The target is a bacterial transcriptional regulator of the AraC family. Its binding site combines an exposed strand, available for backbone pairing, with neighboring loops and a hydrophobic patch on a helix.

Target sequence: MSNKLPDEEVKLRRHHLVRCMKNFKTDIYFVSTFEPSTKSVDLLTVETFAGTVCKQTDSEMPKEWTINRGLYASFRYEGEWEHYPEWARNLYLMELPARGLARVNGSDIERFYYNENFVEIDSNNIVCEIFIPVRPV

Starting minibinder, 82 residues: MFKSKSDKYGRGRYEISLSDLLEFVDENKDELKKRAKSKEDLKKIVEEFIDSFFPEVMKNPKNKKKIDKELSKFLEELLKDF

Computed backbone of the complex, before any changes:
Amino acid sequence: MSNKLPDEEVKLRRHHLVRCMKNFKTDIYFVSTFEPSTKSVDLLTVETFAGTVCKQTDSEMPKEWTINRGLYASFRYEGEWEHYPEWARNLYLMELPARGLARVNGSDIERFYYNENFVEIDSNNIVCEIFIPVRPV
Amino acid sequence: MFKSKSDKYGRGRYEISLSDLLEFVDENKDELKKRAKSKEDLKKIVEEFIDSFFPEVMKNPKNKKKIDKELSKFLEELLKDF
């Protein structure tokens, strides 16, 4: 099935996630925004920032995402990394409409649960919760 | 509050085209047609899916018109045998 995500971008997301989990030894949150590309009118840039729940270790802050109040639809994925991107896209295409919901502009949040096997022995198994900002339709 | 660290593998930055999204819809059209309650429902599902990634992003009316034209053309074909 063609999902049109480049294979290299999926690999880069995995490597980034692994590095974050190694560094912080905790659940990692990916926060994504969808912005129009400057290259073409029919093109989007998807930009994702990784983070953790803050433990006060220094006083300087990067200005990071705060979770806005509002309605979110949440979904849980347990399975292999390779199948996650397609599963996630089907949330937007099929699961939201089935629940009478539509996505609104905002930040989409993915919480990846820490998994030592994913980090240390390159296991494909992940557990993720995804939160999509929504409105009833 | 998040702590974020940029590295050479970057944050997941990539691009998705309208054509990519419409191809994903086409690849799943049989399941969509089973789930949709009517032609109008199927149309709405697809329109909301596309709008979820191009909300008011096309603030230029000419660009929005171009997006809407391509979407309408796709929908005419999708709805033919519903």
């Amino acid at each position: 099935m063609s999902n049109k995500l480049p294979d290299e971008e999926v690999k880069l997301r995995r490597h980034h996630l692994v590095r974050c989990m190694k560094n912080f030894k905790t659940d990692i949150y990916f926060v994504s925004t969808f912005e129009p590309s400057t290259k073409s009118v029919d093109l989007l840039t998807v930009e994702t920032f990784a983070g953790t729940v803050c433990k006060q270790t220094d006083s300087e802050m990067p200005k990071e995402w705060t979770i806005n109040r509002g309605l979110y639809a949440s979904f849980r994925y347990e399975g292999e990394w390779e199948h996650y991107p397609e599963w996630a896209r089907n949330l937007y295409l099929m699961e939201l409409p089935a629940r009478g919901l539509a996505r609104v502009n905002g930040s989409d949040i993915e919480r990846f649960y820490y998994n030592e096997n994913f980090v240390e022995i390159d296991s494909n198994n992940i557990v993720c919760e995804i939160f999509i900002p929504v409105r009833p339709v | 509050m998040f702590k974020s660290k940029s590295d050479k593998y970057g944050r997941g930055r990539y691009e998705i085209s309208l054509s990519d999204l419409l191809e994903f819809v086409d690849e799943n059209k049989d399941e969509l047609k089973k789930r949709a309650k009517s032609k109008e429902d199927l149309k709405k599902i697809v329109e909301e899916f596309i709008d979820s990634f191009f909300p008011e992003v096309m603030k230029n009316p000419k660009n929005k018109k171009k997006i809407d034209k391509e979407l309408s053309k796709f929908l005419e074909e999708l709805l033919k045998d519903f």

All structures and binding effects here are computed rather than measured, and may be mistaken. Swaps are always in the binder, and each variant is built from and compared with the running best.

## Variant 1

Problem: What do F2Q and K3E do in the binder's opening loop?

Solution: The predicted effect is neutral. Binder Phe2 lies against target Tyr29 and Val31, while neither polar replacement holds a contact, suggesting that this packing is dispensable. The starting design stays.

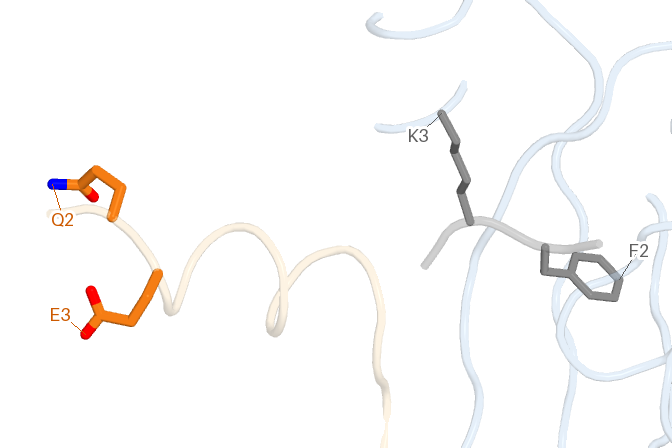
F2Q and K3E, old binder overlaid on the new pose, with old side chains gray and new ones orange; target residues, elsewhere blue, are too distant to draw. Here and below, any dashes link polar atoms that lie close in one sampled model; the text follows the consensus of the predictions, so the two can differ.

## Variant 2

Problem: What follows from R13N in the strand and F49I in helix 3?

Solution: The pair is predicted to destabilize the complex greatly. Binder Asn13 makes a backbone hydrogen bond to target Val46 but lacks arginine's salt bridge to target Glu47. The smaller binder Ile49 keeps target Leu93 and loses Tyr92. Either loss could be responsible.

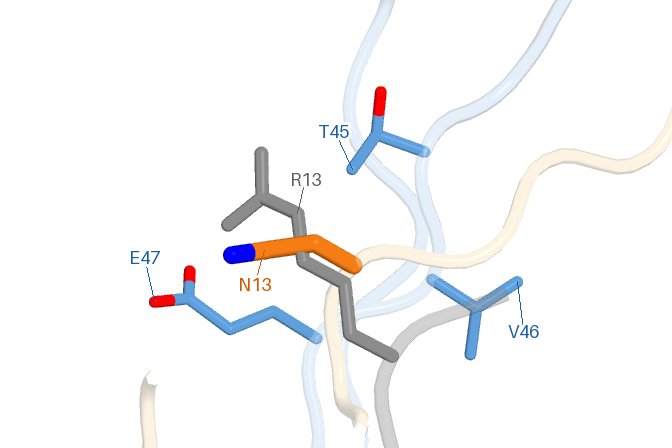
R13N with target Thr45, Val46 and Glu47.

## Variant 3

Problem: How do Y14W in the strand and F54P in helix 3 fare?

Solution: Their predicted effect is negative. Tryptophan preserves tyrosine's contacts, but proline trades target Asp42 and Leu44 for Phe34, and binder Leu18 loses its backbone bond to target Asp42. Proline may distort the helix, though its effect is not isolated.

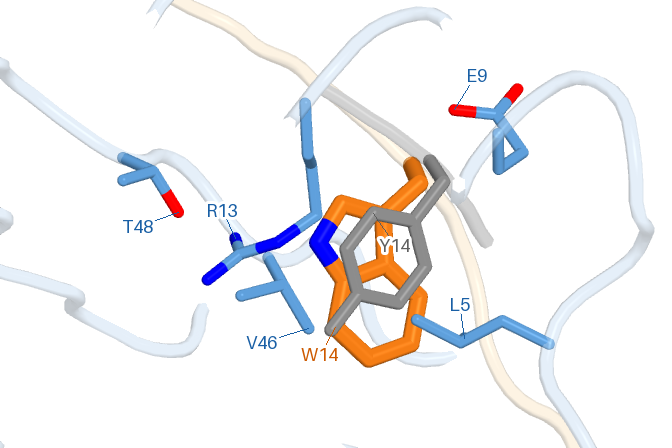
Y14W with target Leu5, Glu9 and Val46.

## Variant 4

Problem: What if the opening loop takes S4F and the strand I16F?

Solution: Predicted stability hardly changes. Binder Phe4 gains contacts including target Tyr29 and Trp65, while binder Phe16 adds packing against target Phe34 and Leu44. The added contacts bring no evident benefit.

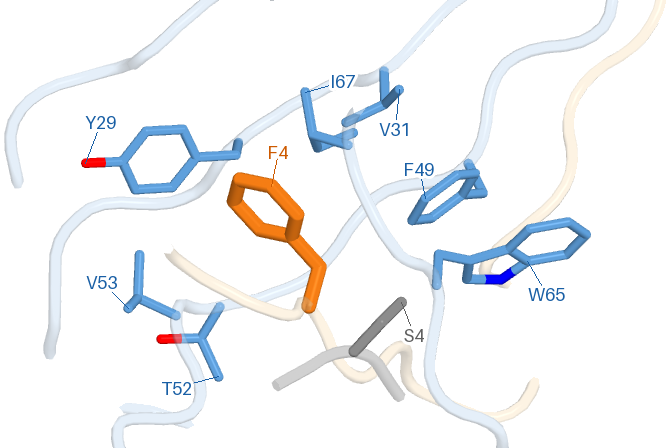
S4F, old binder overlaid on the new pose, with target Tyr29, Trp65 and Ile67.

## Variant 5

Problem: What comes of K3Y in the opening loop and F24Y in helix 2?

Solution: The predicted effect is positive, and both swaps enter the running best. Binder Tyr24 still rests against target Arg89 and Leu93, and its hydroxyl adds a hydrogen bond to the target Asn90 backbone. Binder Tyr3 settles against target Glu64. Either gain may offset the lost salt bridge between binder Arg35 and target Glu95.

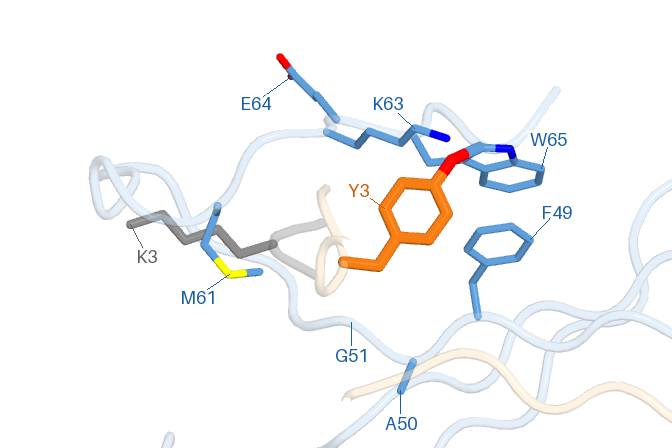
K3Y with target Lys63, Glu64 and Trp65.

## Variant 6

Problem: Do Y9R in helix 1 and E56H in helix 3 matter?

Solution: They are predicted to make little difference. Binder position 9 only grazes target Arg19 before and after, and position 56 keeps target Pro36, so neither role changes much.

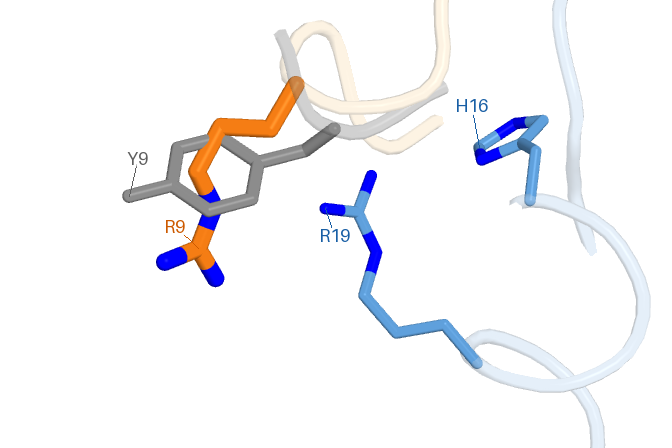
Y9R with target His16 and Arg19.

## Variant 7

Problem: What happens with L32Y in helix 2 and K66M in helix 4?

Solution: The predicted effect is strongly negative. Binder position 32 still meets target Leu93 and Met94, and position 66 target Val41, although binder Asn28 loses target Met94. Tyrosine may crowd the patch, but the contacts hardly explain so large a drop.

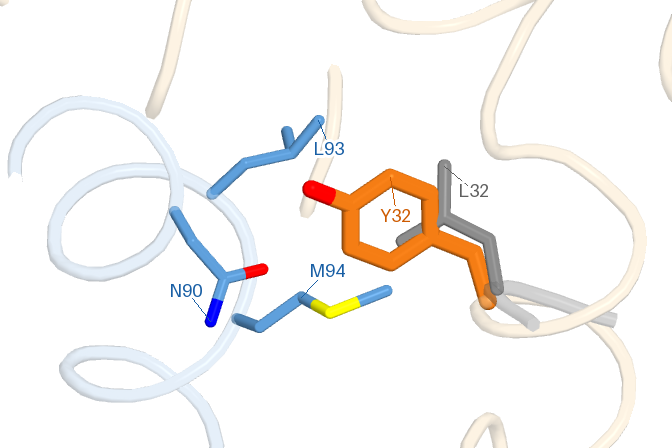
L32Y with target Asn90, Leu93 and Met94.

## Variant 8

Problem: What do R11Y in the strand and L18Y in helix 2 change?

Solution: Predicted stability stays about level. Binder Tyr11 gives up arginine's salt bridge to target Glu47 and leans on target His16 instead. Binder Tyr18 retains the backbone bond to target Asp42.

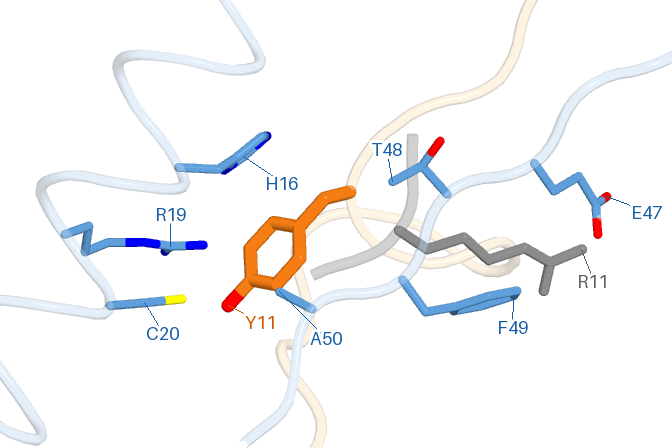
R11Y with target His16, Glu47 and Phe49.

## Variant 9

Problem: How does the complex respond to S4Y in the opening loop and L21P in helix 2?

Solution: These swaps are predicted to destabilize it. Binder Tyr4 gains broad contact around target Tyr29 and Trp65, yet binder Phe53 leaves target Phe34 and Tyr92, and binder Glu15 loses its salt bridge to target Lys39. Proline, lacking a backbone amide hydrogen, may disturb helix 2 and shift the interface.

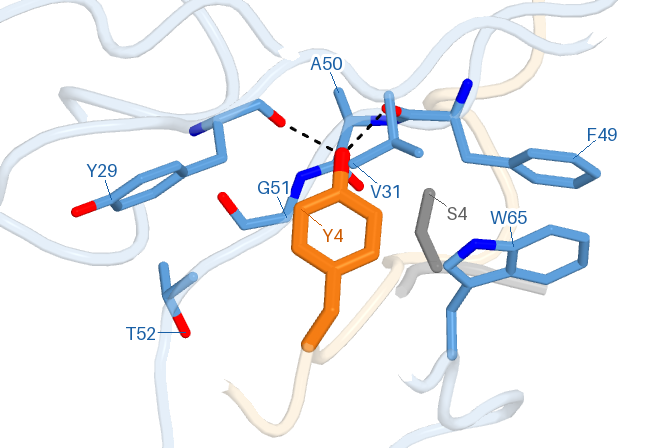
S4Y, old binder overlaid on the new pose, with target Tyr29, Phe49 and Trp65.

## Variant 10

Problem: What about D7N in helix 1 and F54R in helix 3?

Solution: The predicted effect is neutral. Binder position 7 still has no lasting contact. Binder Arg54 loses target Asp42 but keeps Leu44, perhaps because its long aliphatic stem partly replaces the ring.

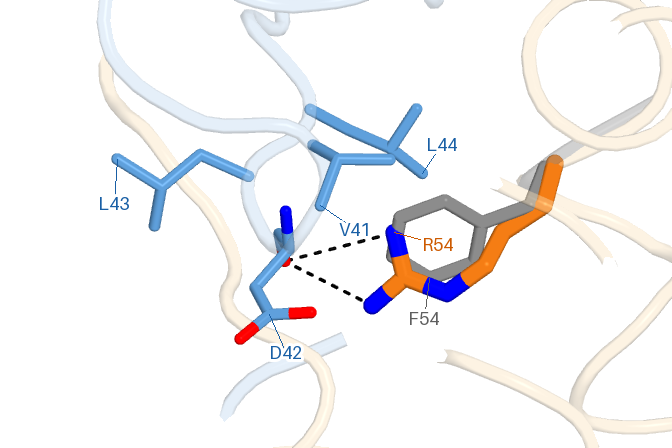
F54R with target Asp42 and Leu44.

## Variant 11

Problem: Where do G12N in the strand and E56D in helix 3 lead?

Solution: No appreciable change is predicted. Binder Asn12 keeps the backbone bond to target Thr48, which apparently does not require glycine. Binder Asp56 leaves target Pro36 and sits near the like-charged target Glu35 without obvious cost.

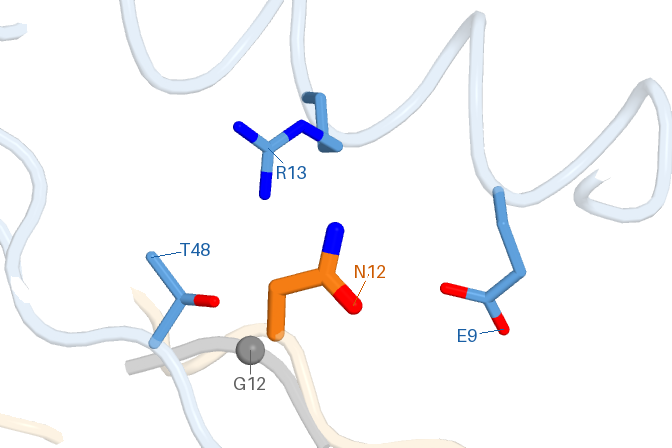
G12N with target Glu9, Arg13 and Thr48.

## Variant 12

Problem: What results from Y3F in the opening loop and K66L in helix 4?

Solution: The complex is predicted to be about as stable as before. Binder position 3 moves from target Glu64 to Gly51, suggesting a loosely held loop, while leucine touches target Val41 as lysine does.

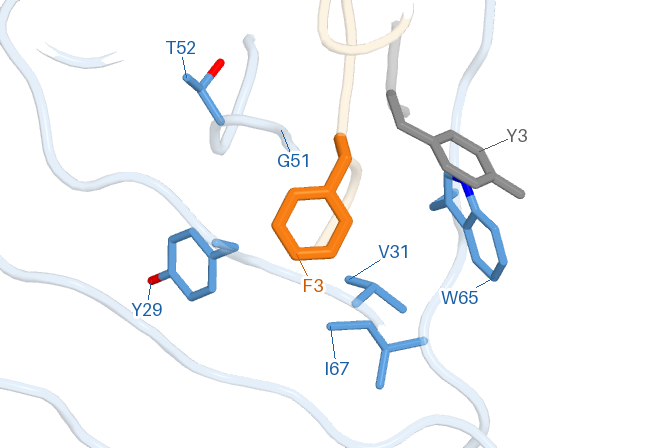
Y3F, old binder overlaid on the new pose, with target Gly51 and Trp65.

## Variant 13

Problem: How do I16L in the strand and S52G in helix 3 fare?

Solution: They are predicted to stabilize the complex greatly, and both join the running best. Binder Leu16 keeps its contacts with target Leu44 and Val46 and also reaches Phe34. Binder Gly52 sheds serine's packing against target Arg103 but keeps the backbone hydrogen bond. Leucine's branching may fit better, or glycine may allow a closer approach; their contributions cannot be separated.

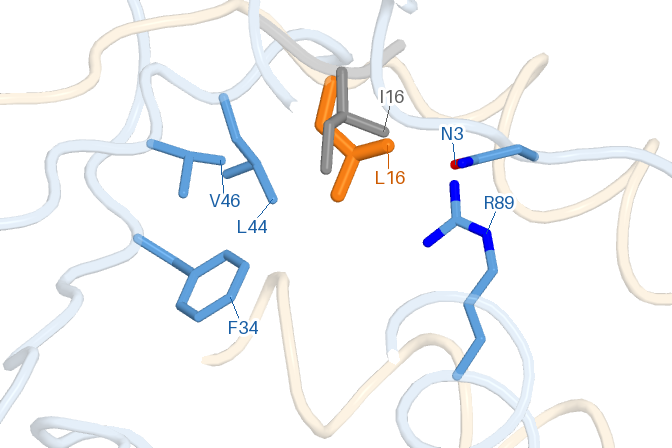
I16L with target Phe34, Leu44 and Val46.

## Variant 14

Problem: What do M1A at the chain's start and F53W in helix 3 do?

Solution: Their predicted effect is negative. Alanine only brushes the target, and tryptophan keeps target Phe34, Tyr92 and Arg103. However, binder Leu16 loses target Phe34 and Val46, suggesting that the larger ring displaces neighboring packing.

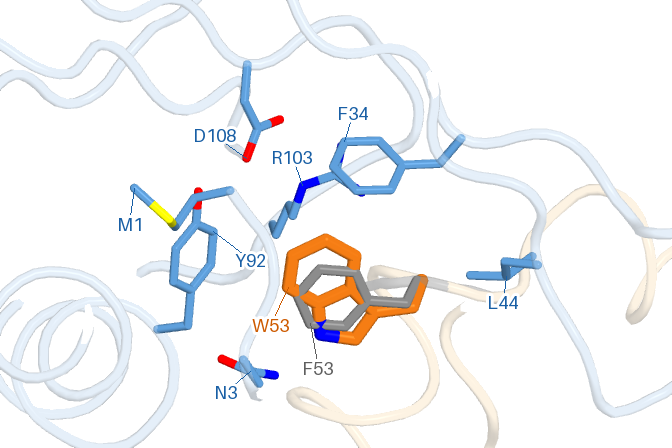
F53W with target Phe34, Tyr92 and Arg103.

## Variant 15

Problem: What if K5S in the opening loop accompanies R11Y in the strand?

Solution: The prediction is essentially unchanged. Binder position 5 remains free, while binder Tyr11 exchanges target Glu47 and Phe49 for His16 and Thr48. This position's salt bridge again looks replaceable.

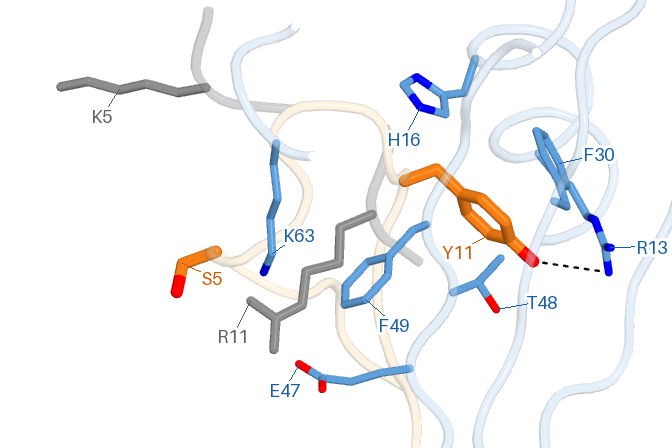
R11Y and K5S with target His16, Glu47 and Thr48.

## Variant 16

Problem: What follows from F49Y and F53E, both in helix 3?

Solution: Together they are predicted to destabilize the complex. Binder Tyr49 keeps target Tyr92 and Leu93, but binder Glu53 abandons target Phe34, Tyr92 and Arg103 for a hydrogen bond to target Ser2. A carboxylate probably suits this aromatic pocket poorly.

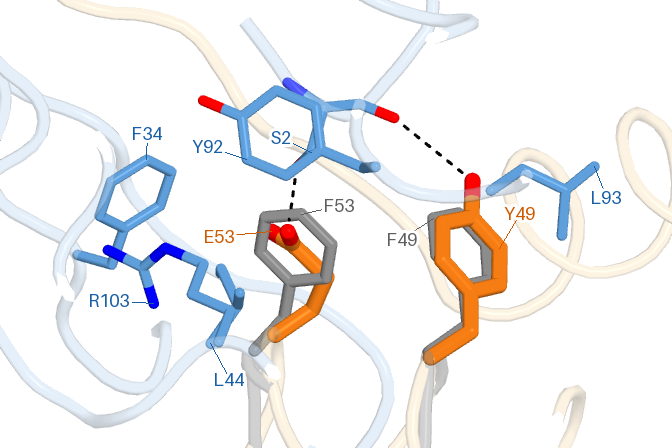
F49Y and F53E with target Ser2, Phe34 and Tyr92.

## Variant 17

Problem: What happens when Y14W in the strand is paired with F53Y in helix 3?

Solution: A large negative effect is predicted. Tryptophan keeps tyrosine's contacts, whereas binder Tyr53 trades target Tyr92 and Arg103 for Leu44, and binder Leu16 loses target Val46. The added hydroxyl may be hard to bury, but Y14W, also in variant 3, could share the blame.

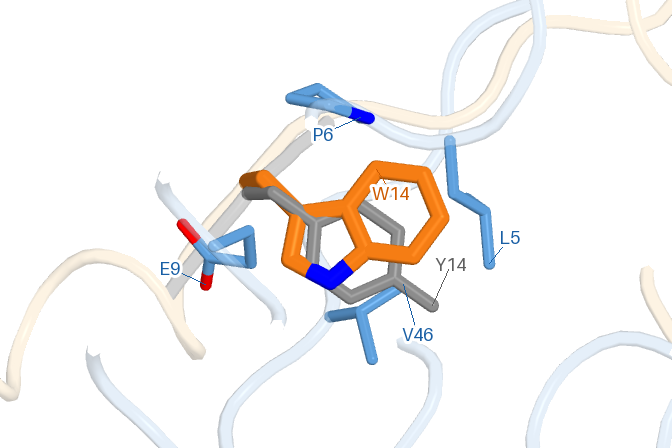
Y14W with target Leu5, Glu9 and Val46.

## Variant 18

Problem: What comes of K5R in the opening loop and L32Q in helix 2?

Solution: The predicted effect is negative. Binder position 5 stays unengaged. Binder Gln32 retains target Leu93 and Met94 and adds a hydrogen bond to the former's backbone, which may not repay burying a polar amide. Farther away, the binder loses a hydrogen bond to target His16 and a salt bridge to target Glu47.

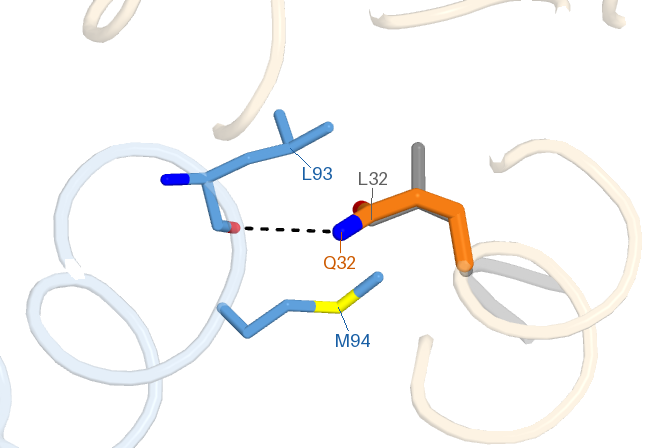
L32Q with target Leu93 and Met94.

## What this target wants

The overall best is variant 13, carrying K3Y, I16L, F24Y and S52G. Its complex is predicted to be far more stable than the starting one.

Final sequence: MFYSKSDKYGRGRYELSLSDLLEYVDENKDELKKRAKSKEDLKKIVEEFIDGFFPEVMKNPKNKKKIDKELSKFLEELLKDF

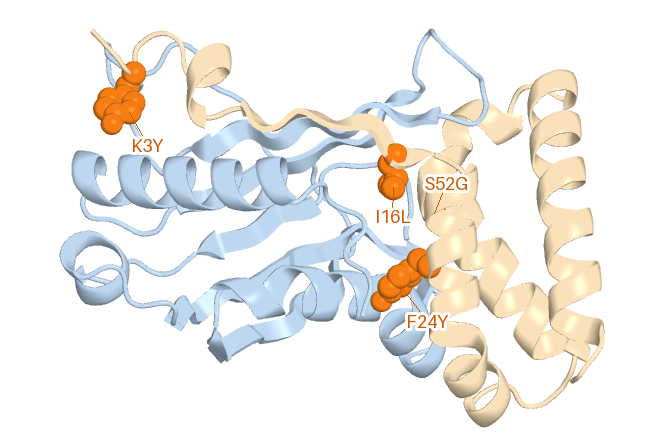
The final complex, target pale blue and binder pale orange, with side chains that differ from the start as orange spheres.

The predictions favor a binder strand paired with the backbone of target Leu44, Val46 and Thr48. Along it, binder Arg13 and Glu15 complement target Glu47 and Lys39, while binder Tyr14 and Leu16 cover target Val46.

On the binder's helices, they favor closely fitted, largely hydrophobic side chains: Tyr24, Leu32 and Phe49 around target Leu93, and Phe53 against target Phe34 and Tyr92. Binder Gly52 offers its backbone to target Arg103. Because the swaps come in pairs, these individual preferences are inferences.

The predictions disfavor enlarging binder positions 32 and 53 or making them polar, placing proline in the interface helices, and giving up binder Arg13 and Phe49 together. Tryptophan at binder position 14 is suspect, and extra contacts from the opening loop bring no reliable predicted gain.